User: The target is a zeta toxin domain-containing protein from Arcobacteraceae, possibly just one domain of it, and the binder is a 66-residue minibinder.

Target sequence: MNLEIPRLRMFAGPNGSGKSTIKDVINQELLGIYINPDEIEKEIKYYGFIDFYNYGFESDKKEVLDFFHNSTLLKSVDLLEEASYLKYNDNKLIFSDVSVNSYFASVCADFVRKKLLEARKSFTFETVMSSYDKIELLKLAKKLGYRNYLYYIATSDPIINISRVKNRVSLNGHNVPENKIISRYYRSLDYLKDAVKLSDRSYVFDNSSCEKTWICEITDGTKVDMKVDIAPKWVHEYLLDKK

Starting design: SLEEELREIIEELRKIIKYLRRELKKAEGDPELRRLILAAIGEVYNALFAVMDALEEVIEYKKRRQ

Folding the sequences together gives this model.
């Protein structure tokens, strides 16, 4: 019996571009297991743990704790000692003695993605895609036989993103300087073509106005189906006209 | 230098976290006090992250001026 081909859906784009609204254009049943670090942080704050059975996999104490204790992200922000207070029992990573923050939630999301890839399970996740590790993730998924779906959403001007991020309802727990919002905006766009090349299907949206606009669909990284007569400048610059 | 002062502040924040960790251990059996101390630890980590970000920005600023 051949297993159904697993699907990876990546909702990508700069902070404040509206990545979460992509769910509105997809049948909910297609999302599968949904990985959002902000929701993971809320989950852990509410329950005191994350239950990996809810994410469709099993692990063990050594595997989970070693992943956190070897995290370069946690090391870079001086959280390795804090991570030493994590506990693991009954497929739950327990934070009862740990002050939870967005860094821990991000590493949880990394671990969940790793385990789901190993199990060849379909999943969807959100990312800014401002670092190369997301390109590496797409490469690995392709090597493992996944069909990769990219849903990319951006705005024409990072000032729009800054304005939207200033909304104090953000749950990430700390403010990001505007120049970092801007640099991450451009880095995400710089990776767009690479991500498209590694995706079986890509859907590109502009969310500069009050409504999301579907700009194009790209099949097998090369076959472009335009949905508008005139694409935004950023789509030309970072995708259609980029070498 | 400003770089050295920011590194010193980072070390002081680490010391405060260690102190609060010892207080957390003493609060075994008192869930509400433990929750309050964990919240305080979280706030000190937020300050630590902000100072680390500031240090990185100072280093990048000095690189641009060379």
């Amino acid at each position: 019996m051949n297993l159904e081909i697993p699907r990876l859906r990546m909702f990508a784009g700069p902070n404040g571009s509206g990545k979460s609204t992509i769910k509105d254009v997809i049948n909910q049943e297609l999302l599968g297991i949904y990985i959002n670090p902000d929701e993971i942080e809320k989950e852990i704050k509410y329950y005191g743990f994350i239950d990996f059975y809810n994410y469709g996999f099993e692990s063990d104490k050594k595997e989970v704790l070693d992943f956190f204790h070897n995290s370069t992200l946690l090391k870079s922000v001086d959280l390795l000692e804090e991570a030493s207070y994590l506990k693991y029992n009954d497929n739950k990573l327990i934070f009862s003695d740990v002050s939870v923050n967005s860094y821990f939630a991000s590493v949880c999301a990394d671990f969940v993605r790793k385990k789901l890839l190993e199990a060849r399970k379909s999943f969807t996740f959100e990312t800014v895609m401002s670092s190369y590790d997301k390109i590496e993730l797409l490469k690995l998924a392709k090597k493992l036989g996944y069909r990769n779906y990219l849903y990319y959403i951006a705005t024409s001007d990072p000032i729009i993103n800054i304005s939207r991020v200033k909304n104090r309802v953000s749950l990430n727990g700390h403010n990001v300087p505007e120049n970092k919002i801007i640099s991450r905006y451009y880095r995400s766009l710089d990776y767009l073509k690479d991500a498209v090349k590694l995706s079986d299907r890509s859907y590109v949206f502009d969310n500069s106005s009050c409504e999301k606009t579907w700009i194009c669909e790209i099949t097998d990284g090369t076959k472009v189906d335009m949905k508008v007569d005139i694409a935004p400048k950023w789509v030309h610059e970072y995708l259609l006209d980029k070498k | 230098s400003l770089e050295e002062e920011l590194r010193e502040i980072i070390e002081e924040l680490r010391k405060i976290i260690k102190y609060l960790r010892r207080e957390l251990k003493k609060a075994e059996g008192d869930p509400e006090l433990r929750r309050l101390i964990l919240a305080a630890i979280g706030e000190v980590y937020n300050a630590l992250f902000a100072v680390m970000d500031a240090l990185e920005e100072v280093i990048e600023y000095k690189k641009r001026r060379q």

How does this design sit on the target?

Advisor: It uses two helices. From helix 1, binder R14 forms a salt bridge with target D78, while R21 pairs with E82, lies against Y85 and hydrogen-bonds to the backbone of D97.

From helix 2, R34 pairs with target D97, L38 rests on D97 and V98, and the backbones of L38 and G42 hydrogen-bond to S99. Further along, binder Y45, F49 and M52 cover a patch made of target V77, D78, L79, E82 and Y103, and binder D53 and E56 pair with target K180.

All structures and binding effects here, however plausible, are computed rather than measured. Each step is compared with the template, meaning the best design so far.

User: Does R14A, in helix 1, compromise recognition of the target?

Advisor: Yes, predicted recognition is compromised. R14 lies against target D78 and pairs with its carboxylate, whereas alanine is uncharged and so short that it only grazes that residue. The loss probably reflects both the missing salt bridge and the reduced contact. R14 stays.

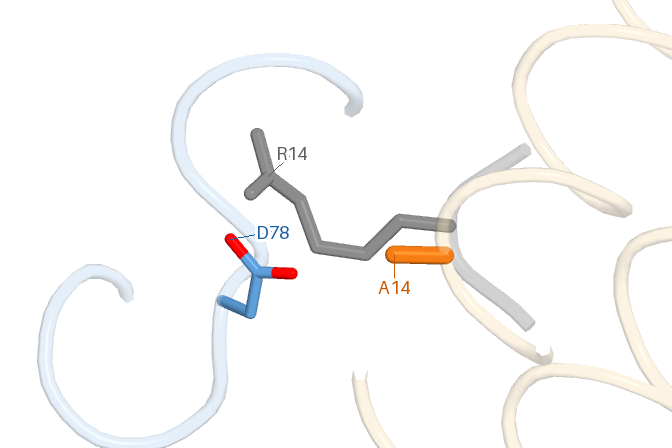
R14A beside target D78, with the old side chain in gray, the new one in orange and target residues in blue. These views use one predicted model apiece and draw its polar contacts as dashes; the text counts only contacts that most of the models share.

User: Would the K18Y variant outcompete the template for the target?

Advisor: Plausibly not; they look evenly matched in the predictions. K18, on helix 1, only brushes target E81, and tyrosine finds no lasting partner. Little seems to be lost or gained, so the template keeps K18.

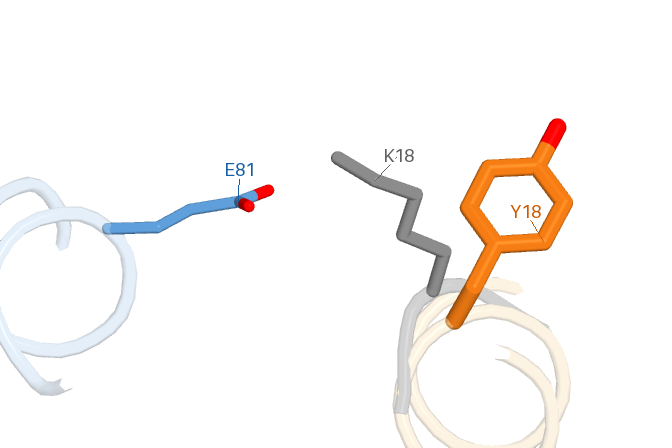
Binder substitution K18Y, shown with target E81.

User: Is the Y45A variant worse at binding than the template?

Advisor: Yes, it is predicted to be worse. The Y45 ring on helix 2 lies across target L79 and E82, and alanine reaches neither. Binder I41 gains contact with target S99, but that apparently cannot make up for the surface left uncovered. The substitution is dropped.

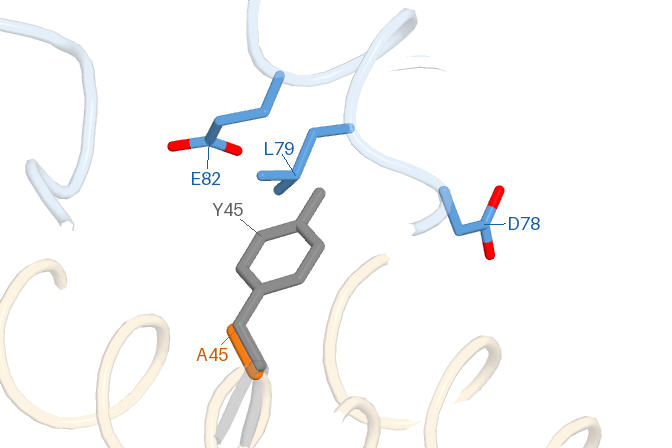
Y45A with target D78, L79 and E82.

User: How is the thermodynamic favourability of binding affected by L38R?

Advisor: It goes down in the model. L38, on helix 2, rests against target D97 and V98. Arginine instead lies along S96 and D97 and hydrogen-bonds to the S96 backbone. The V98 contact disappears, as do the bonds from the binder backbone at 38 and 42 to S99. A compact hydrophobic side chain probably suits this loop better than a long charged one, and L38 is kept.

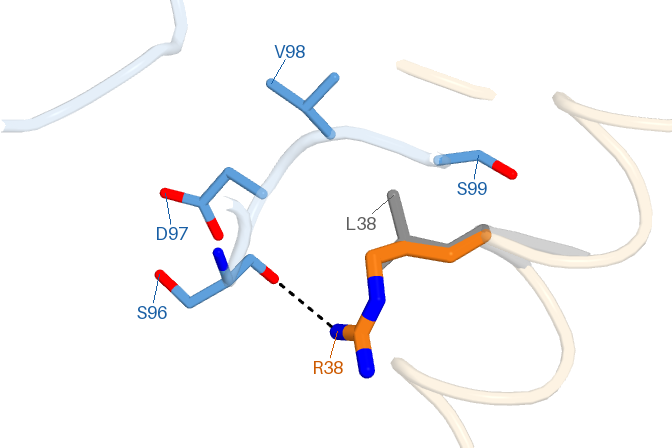
L38R at the target loop of S96, D97, V98 and S99.

User: Does I41N compromise recognition?

Advisor: No, computed recognition is essentially unaffected. I41, on helix 2, makes only glancing contact with target E82 and S99, while asparagine hydrogen-bonds to both. Polar groups must give up bonds to water to bond with each other, which may explain the lack of a net gain. I41 remains.

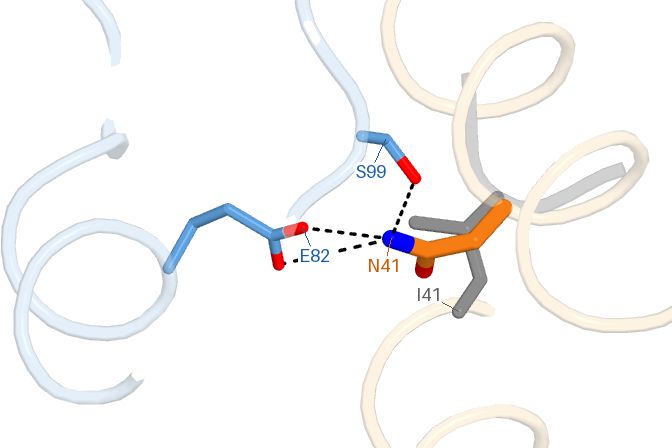
I41N alongside target E82 and S99.

User: Would R14M let the design outcompete the template?

Advisor: No, it is predicted to lose by a wide margin. Methionine still lies against target D78 but cannot form a salt bridge, and binder G42 loses its backbone bond to target S99. This suggests that length cannot replace charge at position 14, although the contacts don't clearly explain why the penalty exceeds alanine's. R14 is retained.

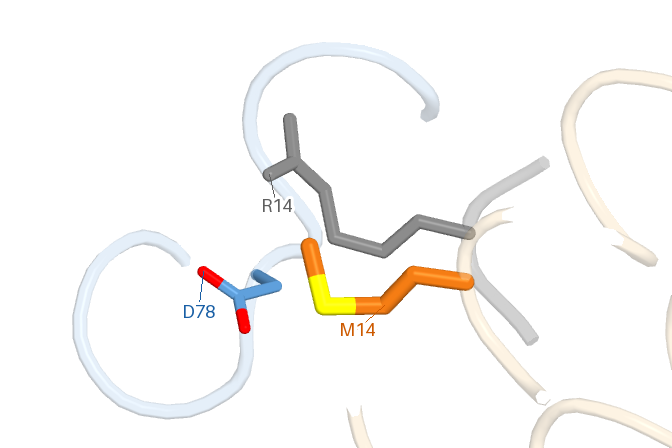
R14M next to target D78.

User: Is the M52Y variant worse at binding?

Advisor: No, the two are comparable in the predictions. Like methionine, tyrosine at this helix 2 position covers target V77 and D78, and it adds a hydrogen bond to D78. Meanwhile, the backbones of binder L38 and G42 lose their bonds to target S99. These changes may offset each other, and M52 stays.

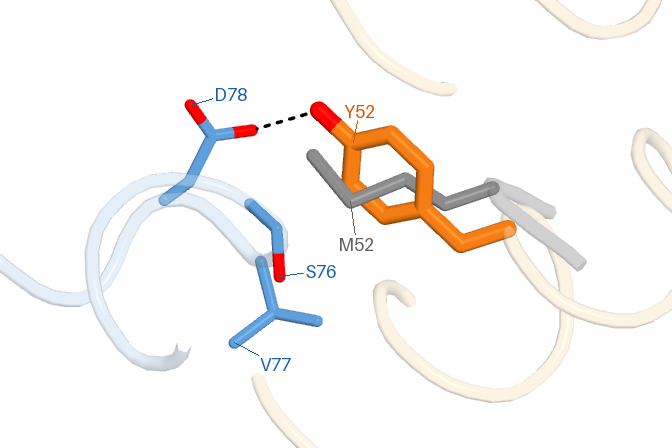
M52Y with target S76, V77 and D78.

User: What does K18L do to the favourability of binding?

Advisor: The computed favourability is about the same. Lysine's faint contact with target E81 disappears, and leucine makes no persistent contact of its own. With charged, aromatic and aliphatic side chains faring alike, position 18 appears peripheral. The template is unchanged.

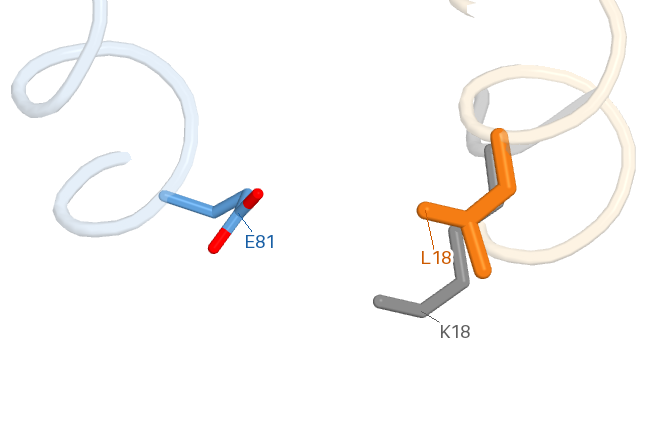
K18L shown with target E81.

User: Does L48K, in helix 2, compromise recognition of the target?

Advisor: No, predicted recognition improves. Leucine only skims target D78 and has nothing to offer a carboxylate. Lysine forms a salt bridge with it, so D78 now has positive partners on both binder helices, R14 and K48. That added pairing is the likely source of the gain, and the L48K design becomes the template.

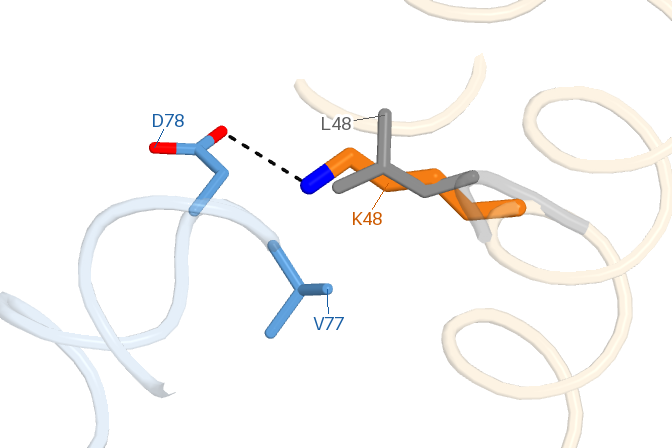
L48K beside target V77 and D78.

User: Would a Y45Q variant outcompete this template?

Advisor: Yes, the predictions suggest it would. In this template Y45 lies over target L79 and E82 and hydrogen-bonds to E82, while glutamine touches them only lightly. However, binder K48, about a helical turn away, gains a hydrogen bond to the backbone of target D78.

A slimmer neighbour may let K48 settle more closely. That needn't conflict with the alanine result, since alanine is shorter still and that design lacks K48. The template is now Y45Q/L48K.

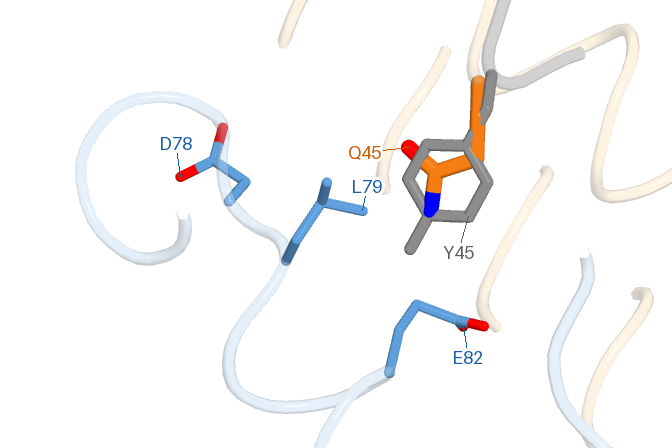
Y45Q with target D78, L79 and E82.

User: Is the I10F variant worse at binding than the template?

Advisor: No, it's predicted to be better. I10, on helix 1, has no sustained contact with the target, but the larger phenylalanine reaches target D78. The ring probably extends the buried surface and may shelter the nearby salt bridges from water. It is carried forward, giving I10F/Y45Q/L48K.

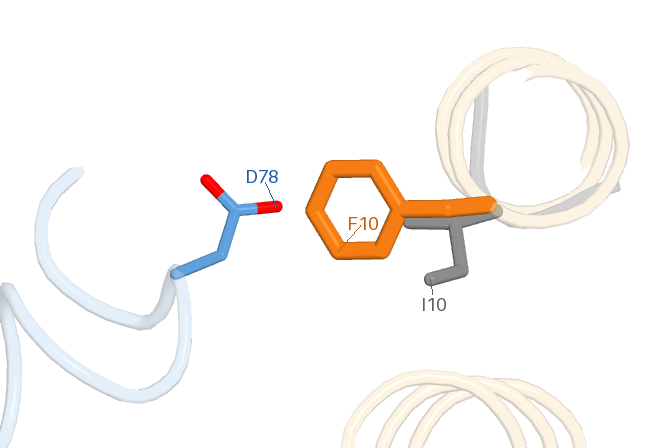
I10F next to target D78.

User: With F10 in place, how is the favourability of binding affected by the reversion Q45Y?

Advisor: It is predicted to go down. Tyrosine regains its contact with target L79 and E82 and its hydrogen bond to E82, and the backbones of binder L38 and G42 bond to target S99 again. Yet K48 loses a hydrogen bond that it makes in the template to the backbone of target V77. Bulk at 45 again seems to interfere with the lysine's fit, so Q45 stays.

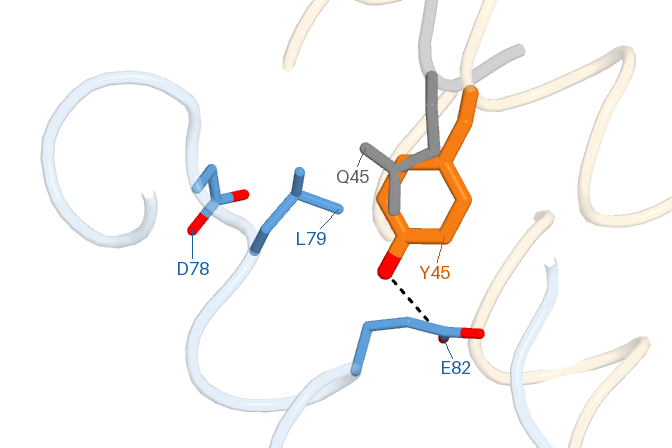
Q45Y with target D78, L79 and E82.

User: Does R34Y compromise recognition?

Advisor: No, recognition looks unaffected in the model. R34, on helix 2, forms a salt bridge with target D97, and tyrosine replaces it with a hydrogen bond to the same residue. A neutral donor apparently serves about as well as a charge here. The template keeps R34.

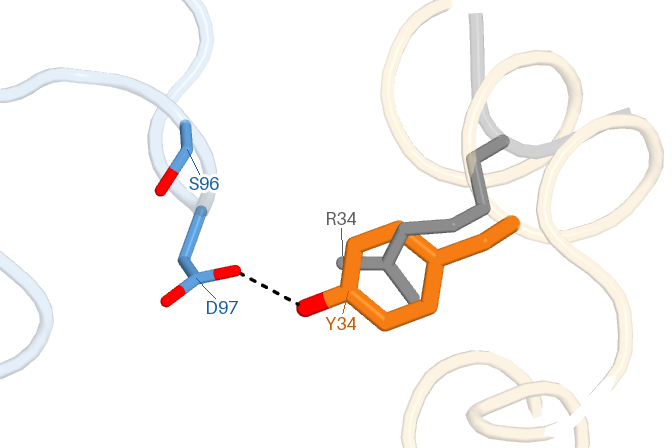
R34Y near target S96 and D97.

User: Would the E57D variant outcompete the template?

Advisor: Plausibly not; their predicted binding is similar. E57, on helix 2, hydrogen-bonds to target N179 and lies against it. The shorter aspartate gives up the close contact but keeps the bond, which suggests that side-chain length matters little here. E57 remains.

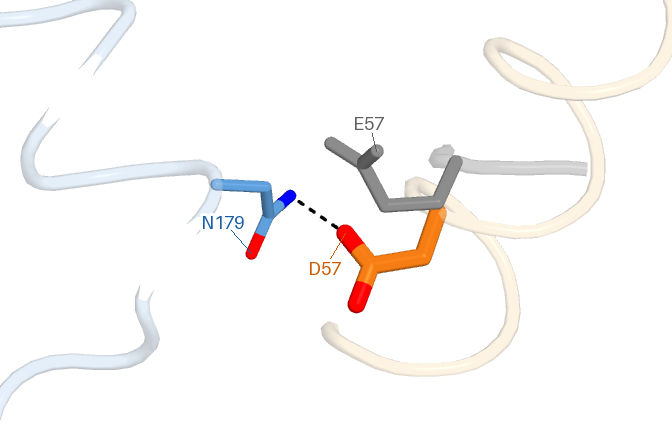
E57D beside target N179.

User: Is F49I a worse binder than the template?

Advisor: No, they're computed to be comparable. F49, on helix 2, nestles among target V77, L79, N101 and Y103, while isoleucine reaches only V77 and Y103. Binder Q45 now rests on L79 and hydrogen-bonds to E82, perhaps compensating. K48 also loses its bond to the V77 backbone, so that bond alone cannot decide the outcomes. F49 is kept.

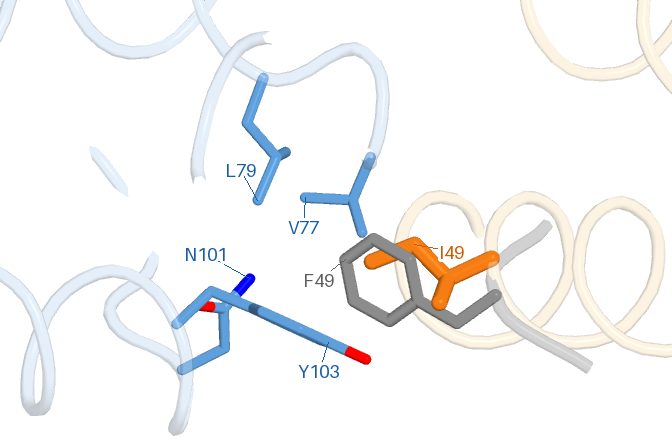
F49I among target V77, L79, N101 and Y103.

User: How is the favourability of binding affected by M52Y on the present template?

Advisor: Here the predicted favourability goes down. Both methionine and tyrosine lie against target V77, so the contacts don't explain the drop. Tyrosine no longer makes the bond to D78 seen earlier, perhaps because F10 and K48 now occupy that area. A substitution that is neutral in one design can be costly in another, and M52 stays.

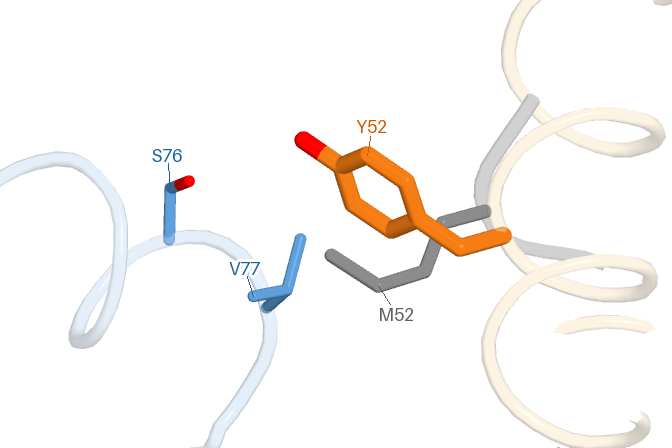
M52Y with target S76 and V77.

User: Does R14H compromise recognition of the target?

Advisor: Yes, it is expected to. Histidine is shorter than arginine and mostly uncharged at neutral pH, and it only brushes target D78 and E81. The salt bridge goes, and binder K48 loses its bonds to the backbones of target V77 and D78. R14 may therefore help hold this whole arrangement together, and it is retained.

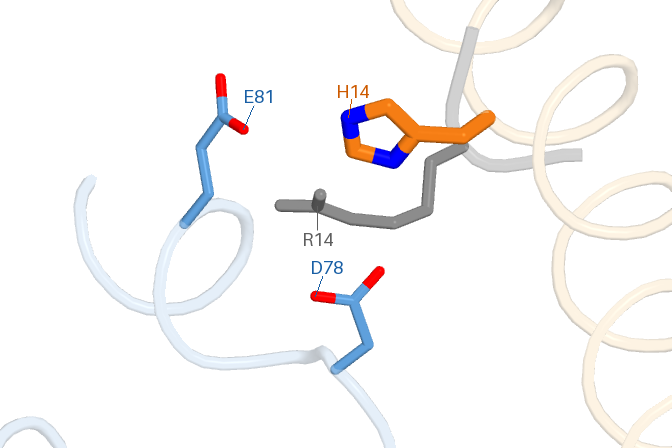
R14H near target D78 and E81.

User: Would the Q45R variant outcompete the template?

Advisor: No, the predictions have it losing heavily. Arginine lies across target L79 and E82 and forms a salt bridge with E82, and the backbone of binder L38 regains its bond to S99. But R14 loses its close packing against target D78, L38 loses contact with D97, and K48 loses its bond to the V77 backbone. The long side chain seems to win local contacts by shifting the rest of the interface. Q45 stays.

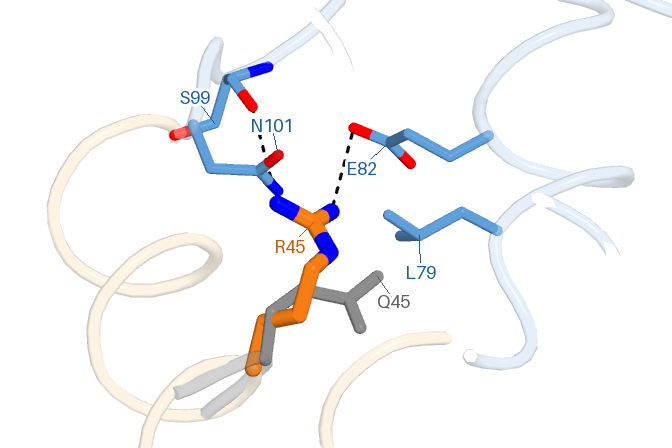
Q45R with target L79, E82, S99 and N101.

User: Which design is best overall?

Advisor: It is I10F/Y45Q/L48K, which has a confidently modelled interface and is predicted to bind far better than the starting design.

Final sequence: SLEEELREIFEELRKIIKYLRRELKKAEGDPELRRLILAAIGEVQNAKFAVMDALEEVIEYKKRRQ

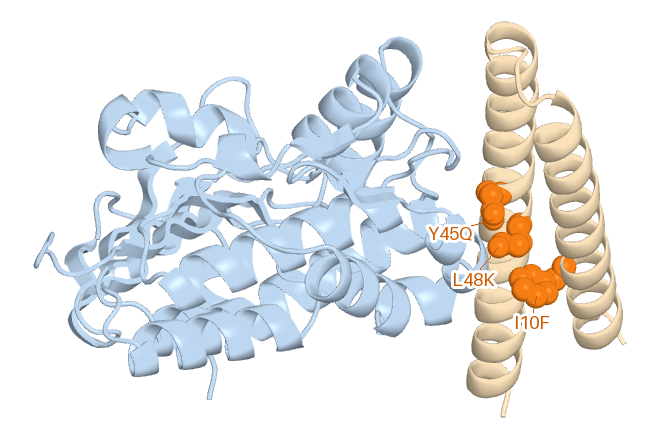
The whole final complex, with the target in pale blue, the binder in pale orange and the side chains that differ from the start as orange spheres.

User: What does this target want from a binder?

Advisor: Above all, the predictions favor surrounding target D78, with arginine at binder position 14, lysine at 48 and a phenylalanine ring at 10. With K48 present, they prefer glutamine at 45, a medium-sized neutral residue that seems to leave its neighbours well seated.

They also favor hydrophobic cover, with leucine at 38 against target V98, methionine at 52 against V77, and phenylalanine or isoleucine at 49 against V77 and Y103. Around these, binder 34 can offer target D97 either a charge or a neutral donor, and either acidic residue at 57 suits target N179. Binder R21 and D53 pair with target E82 and K180, though no step tests their importance. Positions 18 and 41 tolerate the substitutions tried.

The predictions argue against removing the charge at 14, putting arginine at 38 or 45, or cutting Y45 back to alanine in the starting design. Once F10 and K48 are in place, they also disfavor tyrosine at 45 or 52. An extra hydrogen bond or salt bridge appears worthwhile only if the contacts around D78 survive it.